Reading side-chain changes in a nanobody against an HPt domain protein

The target is an HPt domain-containing protein from Gillisia: MPELPTLDTIKEISSGDKKFEKRLVSIIKRELPLEIEQYNKDFEADSLKKVADIVHKLNHKINIFGLGEGSRKAVDFENELRSGSSEMKNEFDAILETMSRFLNTL

The starting nanobody, numbered sequentially along its chain: QVQLVESGGGLVQAGGSLRLSCAASGSGSTMLKKGWYRQAPGKERELVAAIIAWTRMLYYADSVKGRFTISRDNAKNTVYLQMNSLKPEDTAVYYCAALLKPKRQDYWGQGTQVTVSS

Here is the predicted structure of the unmutated complex.
Amino acid sequence: MPELPTLDTIKEISSGDKKFEKRLVSIIKRELPLEIEQYNKDFEADSLKKVADIVHKLNHKINIFGLGEGSRKAVDFENELRSGSSEMKNEFDAILETMSRFLNTL
Amino acid sequence: QVQLVESGGGLVQAGGSLRLSCAASGSGSTMLKKGWYRQAPGKERELVAAIIAWTRMLYYADSVKGRFTISRDNAKNTVYLQMNSLKPEDTAVYYCAALLKPKRQDYWGQGTQVTVSS
């Protein structure tokens, strides 16, 4: 079964406080598009070290959405980028799209 | 494999201050949340303050806003709770806790007693 993003981790972090939960979601709604934009800019500039740094930041959100397999792939992609290669880009982009689509339903 | 050790509790008069420390050690990696909980006798444990690791957001319960400040020293892997203007209703066992991964049990310290006398 393909893994699906959820709010379970956000609800766990917020400990039942709905205002806190909404603040966390609001932060993600603001940050994720900006991080994806930066990711695309750094990749277009062929700055693979900078891409690896932003992939590391994006992986926080991958984990927050409960995408465990996606997070393992993000770690592998980050390591690949720091070694000067980017063969996992299409796989990583699919994870970003999954998160963006989920975020739009919130 | 994360160990959390609290210190800094004690007896203090109302209006006084205490600073709690929580040192983390072990092979823990990424934490999602670090925070302080408290439990008074006969009451449920409640979240007092927290640092959300993947953002700069801090959380405070309404009952402690303006009086308590949570902070961290990443070099020492330590989280602090500065408690000012203490009230008798702040009397509780204070626990440091860390959430490492979703749906895993939080790691907890043994607790430190804070007693605020009138």

Every structure and binding outcome here is a prediction, with no experimental measurement behind it.

Does K103S weaken the interaction between binder and target?

Prediction: Yes, it weakens it. In the binder's CDR3 loop, K103 forms a salt bridge with target D8 and a backbone hydrogen bond to target E12. The variant has no reliably modelled pose, but short, neutral serine cannot keep the salt bridge, which may contribute to the loss.

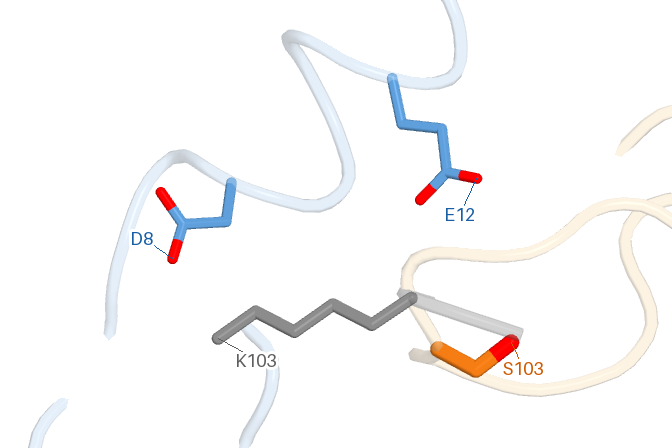
K103S beside target D8 and E12, with the old side chain gray, the new one orange and target residues blue. Dashes in these pictures mark polar contacts in a single prediction; the text counts only contacts that most of the models share.

Does I52L/L58F/Y59N/D106N make a better or a worse binder?

Prediction: A worse binder. In CDR2, I52 rests against target F20 and L24, while Y59 lies on F20 and hydrogen-bonds to target D17. Removing that tyrosine ring plausibly costs packing, though the new pose is uncertain and no single change can be blamed.

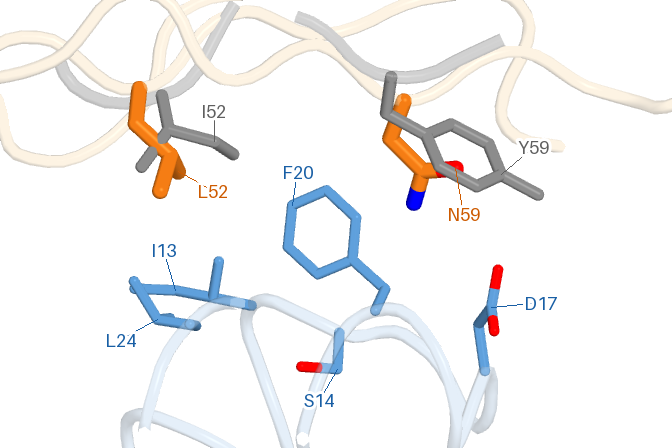
I52L and Y59N with target I13, S14, D17, F20 and L24.

What is your verdict on I52L/W54S/M57D/L99I: tighter, looser or the same?

Prediction: Looser. Binder W54 and M57, both in CDR2, cover a largely hydrophobic helical surface that includes target F20, L24, I27, I28 and I64. No dependable pose emerges. Serine would probably leave part of that surface bare, and aspartate would press a charge against it.

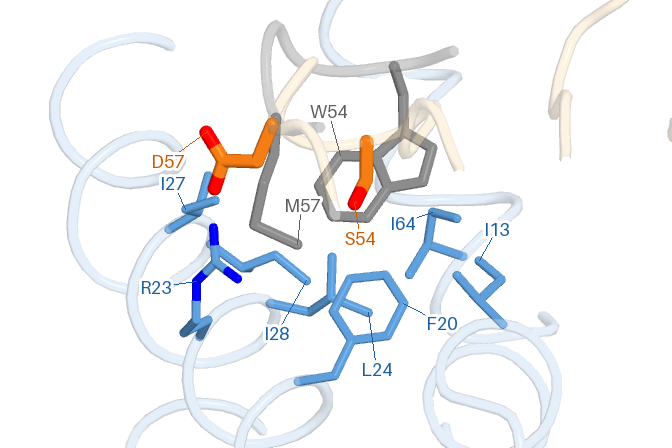
W54S and M57D laid onto the earlier pose, near target F20, L24, I27, I28 and I64.

How does P102V change affinity for the target?

Prediction: It probably lowers it. Binder P102 sits against target T9. Valine is also nonpolar, so proline's restraint on the CDR3 backbone may be what is missed, but the variant cannot be placed well enough to tell.

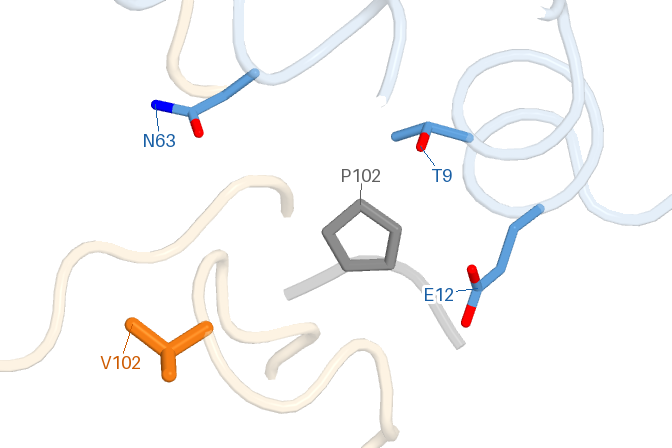
P102V laid onto the earlier pose, near target T9, E12 and N63.

What affinity change is expected for L58S?

Prediction: None to speak of. Leucine and serine alike only graze target R23 from this CDR2 position. Elsewhere, the binder gains contacts with target S15 and F20 but loses its salt bridge to D8, perhaps an even trade. The starting design remains the running best.

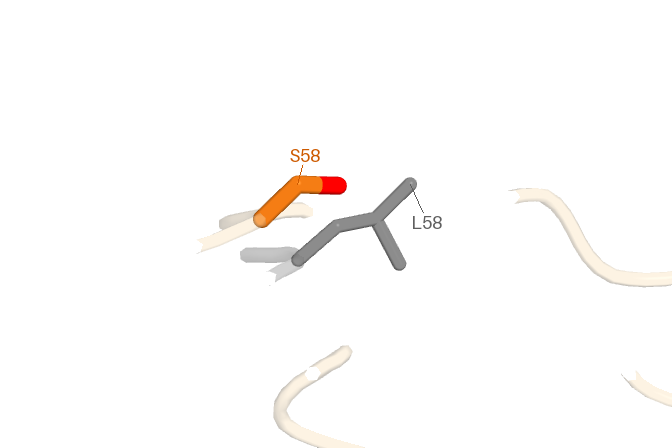
L58S, with no target residue near enough to draw.

Does L32R/L58V/L99W/R104Y weaken the interaction?

Prediction: Yes. Binder L32, in CDR1, lies at the edge of target I13 and I64, and L99, in CDR3, leans on target E12. New charge at the first site or bulk at the second could interfere, although there is no trustworthy pose to confirm either.

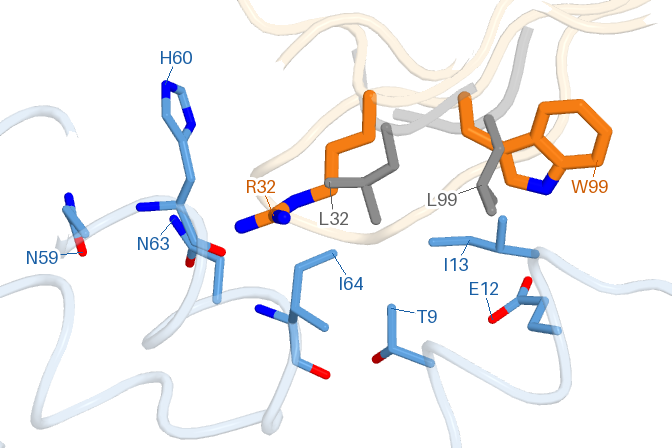
L99W and L32R laid onto the earlier pose, near target T9, E12, I13 and I64.

Would you judge L32P/M57K/Y59K/D106L a better or a worse binder?

Prediction: A far worse binder. Binder M57 and Y59 both cover target F20, and two lysines would bring positive charges to this greasy patch beside target R23. Proline might also distort CDR1. With the pose unresolved, both explanations are inferences.

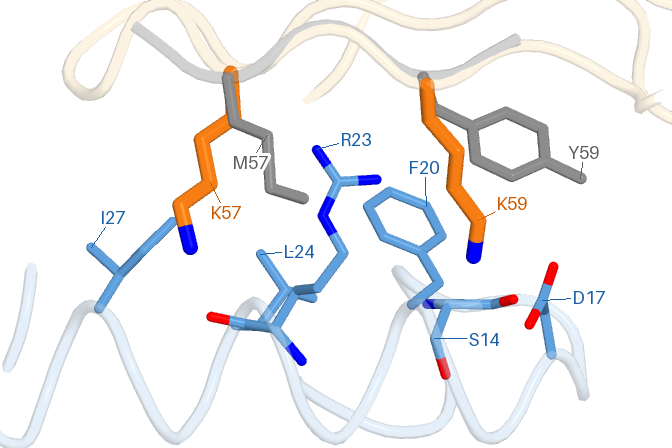
M57K and Y59K laid onto the earlier pose, near target D17, F20, R23 and I27.

Is binding tighter, looser or the same with T55L?

Prediction: Tighter. In CDR2, T55 only brushes target I27 and E31, whereas leucine settles against I27 and I28. The longer nonpolar side chain seems to extend coverage of the hydrophobic patch. Binder W54 loses contact with target L24, but the framework gains contacts, including a salt bridge from D62 to target K19. This variant becomes the running best.

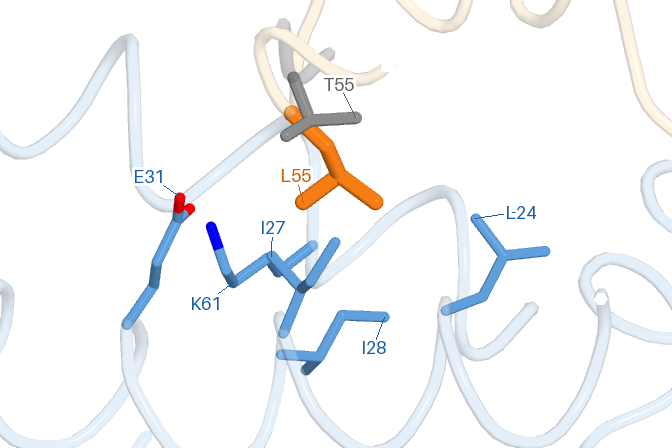
T55L with target L24, I27, I28, E31 and K61.

How does L32R alone change affinity?

Prediction: It probably lowers it sharply. In the running best, binder L32 nestles against target I13 and I64. The arginine variant finds no convincing pose, likely because a long, charged side chain suits those isoleucines poorly.

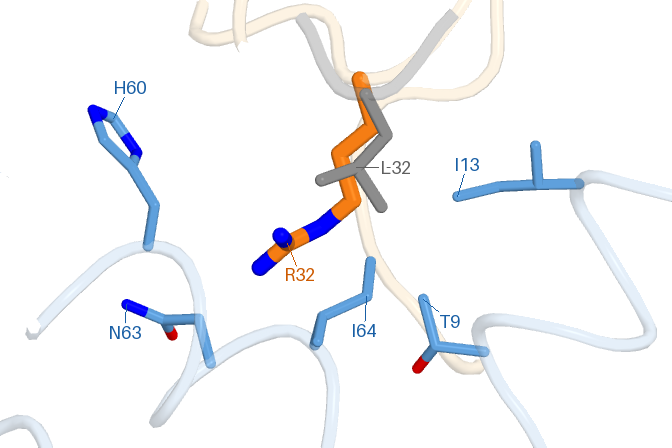
L32R with target T9, I13, H60, N63 and I64.

What is the expected affinity change for Y59R/L99I?

Prediction: A large decrease. Binder Y59 offers both a hydrogen bond to target D17 and a ring against F20. Arginine could in principle pair with the aspartate, but may not reproduce that fit. The pose is uncertain, and altering binder L99 beside target E12 may also matter.

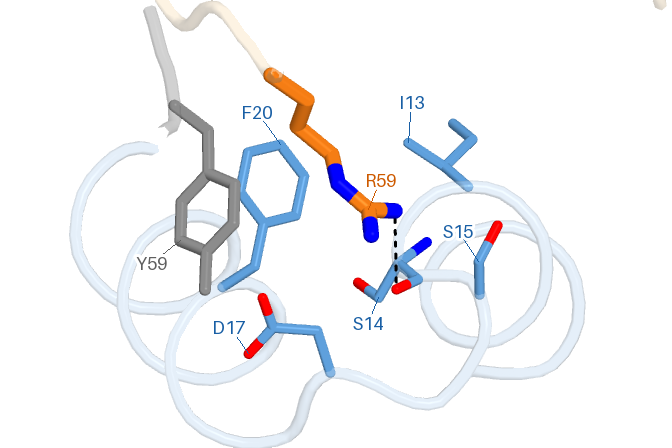
Y59R with target I13, S14, S15, D17 and F20.

Does M57L/L99P weaken the interaction?

Prediction: Yes, it does. The binder's flexible M57 reaches target F20, R23, L24 and I27. Branched leucine may fit there less well, or proline may bend CDR3 near target E12. No reliable pose is available to separate these possibilities.

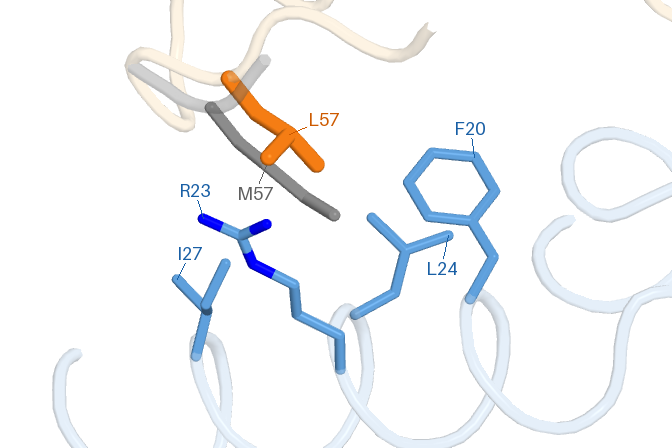
M57L with target F20, R23, L24 and I27.

Does K33R/L58T give a better or a worse binder?

Prediction: A far better binder. In CDR1, arginine keeps lysine's packing against target I13 and its hydrogen bonds to S15 and the I13 backbone. It also reaches the target's E12 backbone, plausibly because its broad tip offers more donors. Binder T58 adds a backbone hydrogen bond to target R23, and binder D106 no longer sits near the like charge of target E12. The changes share the credit, and both enter the running best.

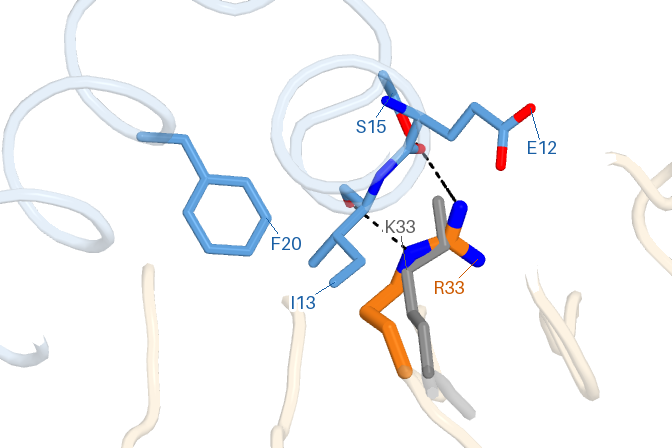
K33R with target E12, I13, S15 and F20.

Your verdict on R33W: tighter, looser or the same?

Prediction: Looser. Tryptophan still lies against target I13 but gives up arginine's hydrogen bonds to E12, I13 and S15. The binder shifts, suggesting that the large ring is awkward to accommodate. Arginine stays.

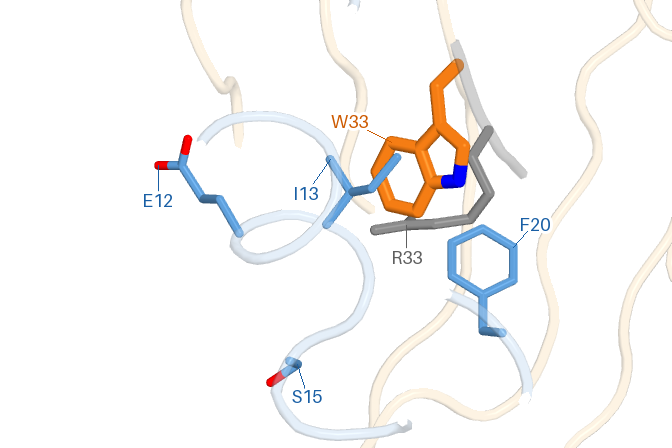
R33W with target E12, I13, S15 and F20.

How does R33Y change affinity?

Prediction: It probably raises it. Tyrosine surrenders the same hydrogen bonds but touches target F20 as well as I13. With either aromatic residue, binder Y37 switches its hydrogen bond from target S15 to the I13 backbone, so the smaller ring's fit may be what distinguishes them. Y33 joins the running best.

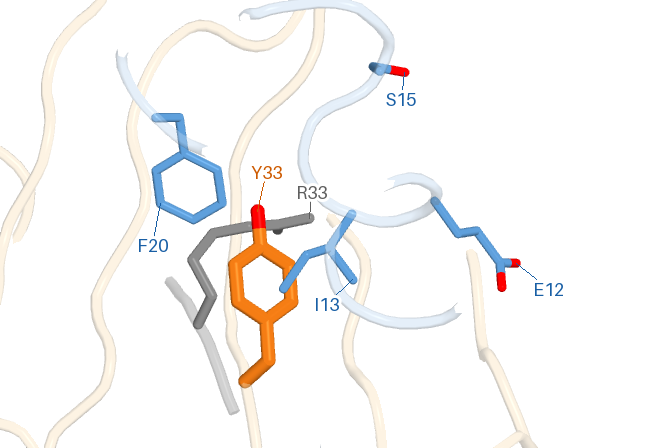
R33Y with target E12, I13, S15 and F20.

What affinity change is expected for L32V/P102R/R104Q/D106V?

Prediction: An increase. Binder R104 scarcely reaches the target, whereas Q104 hydrogen-bonds to target N63 and rests on G68. D106V removes a negative charge near target E12 and adds packing against E12 and I13. Framework R45 and W108 gain hydrogen bonds to target S15 and E12, respectively.

In exchange, binder V32 gives up leucine's packing on target H60 and N63, and binder T58 loses its hydrogen bond. Binder R102 makes no lasting contact. The gain may come from positions 104 and 106, but neither is tested alone, and all four changes carry forward.

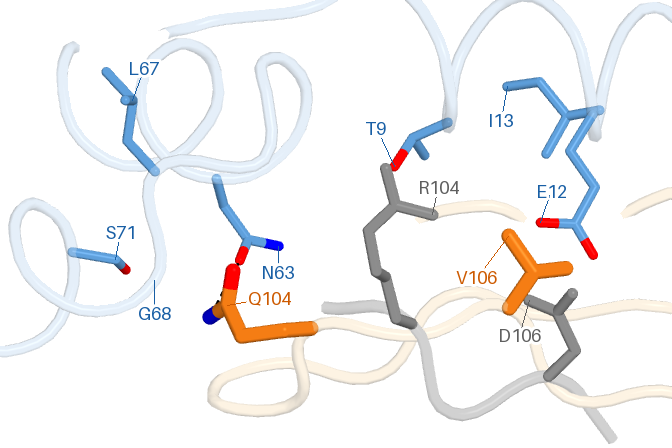
R104Q and D106V with target E12, I13, N63 and G68.

Does I52V/M57A/Q104L/V106N weaken the interaction?

Prediction: Yes, greatly. The shorter V52 and A57 hardly reach the target patch around F20, L24 and I27. Binder L104 cannot make glutamine's hydrogen bond to target N63, and N106 trades valine's packing for a backbone hydrogen bond to target E12. The bonds from framework R45 and W108 also vanish. These losses probably add up, and the running best stands.

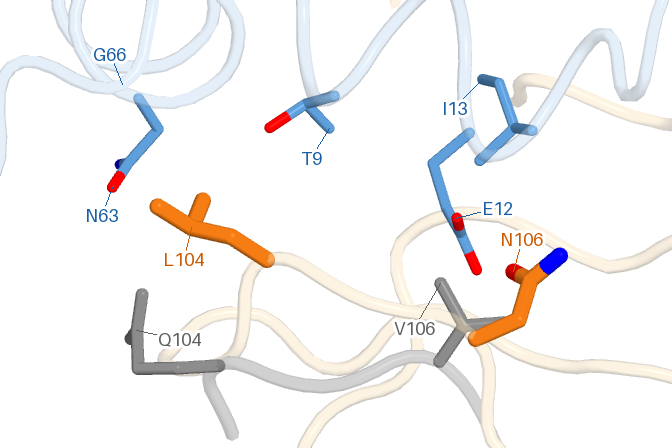
Q104L and V106N near target T9, E12, I13, N63 and G66, with the old binder laid onto the new pose.

The overall best design carries L32V/K33Y/T55L/L58T/P102R/R104Q/D106V and is predicted to bind far better than the start: QVQLVESGGGLVQAGGSLRLSCAASGSGSTMVYKGWYRQAPGKERELVAAIIAWLRMTYYADSVKGRFTISRDNAKNTVYLQMNSLKPEDTAVYYCAALLKRKQQVYWGQGTQVTVSS

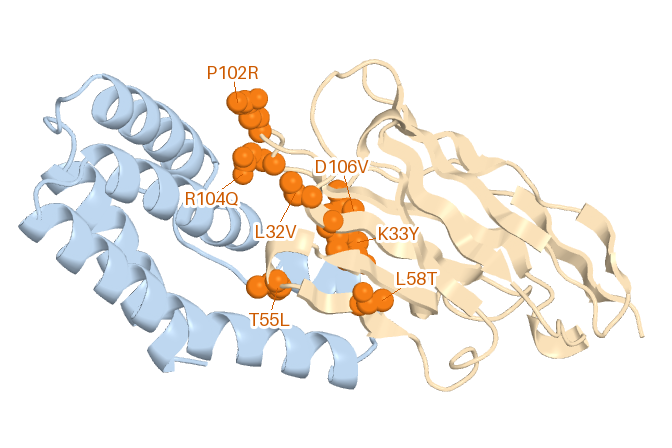
The whole final complex, with the target pale blue, the binder pale orange and side chains that differ from the start as orange spheres.

The predictions favor a binder that covers the target's helices with ample nonpolar side chains from CDR2. Binder I52 meets target L24, W54 meets H60, K61 and I64, L55 meets I27 and I28, and M57 meets F20, R23 and I27. They also favor tyrosine at binder position 33, against target I13, and at 59, where it combines packing on F20 with a hydrogen bond to D17.

Around this core, the favored CDR3 has a polar glutamine at 104 for target N63 and an uncharged valine at 106 beside target E12, though that evidence comes from combined changes. Framework Y37, R45, L47, D62 and W108 support the interface along the target stretch from E12 to F20, while binder position 58 tolerates a small polar residue.

The predictions argue against arginine at binder position 32, tryptophan at 33 and, in the starting design, P102V and K103S. More tentatively, they discourage shrinking the CDR2 core, placing charges at 57 or 59, and replacing L99.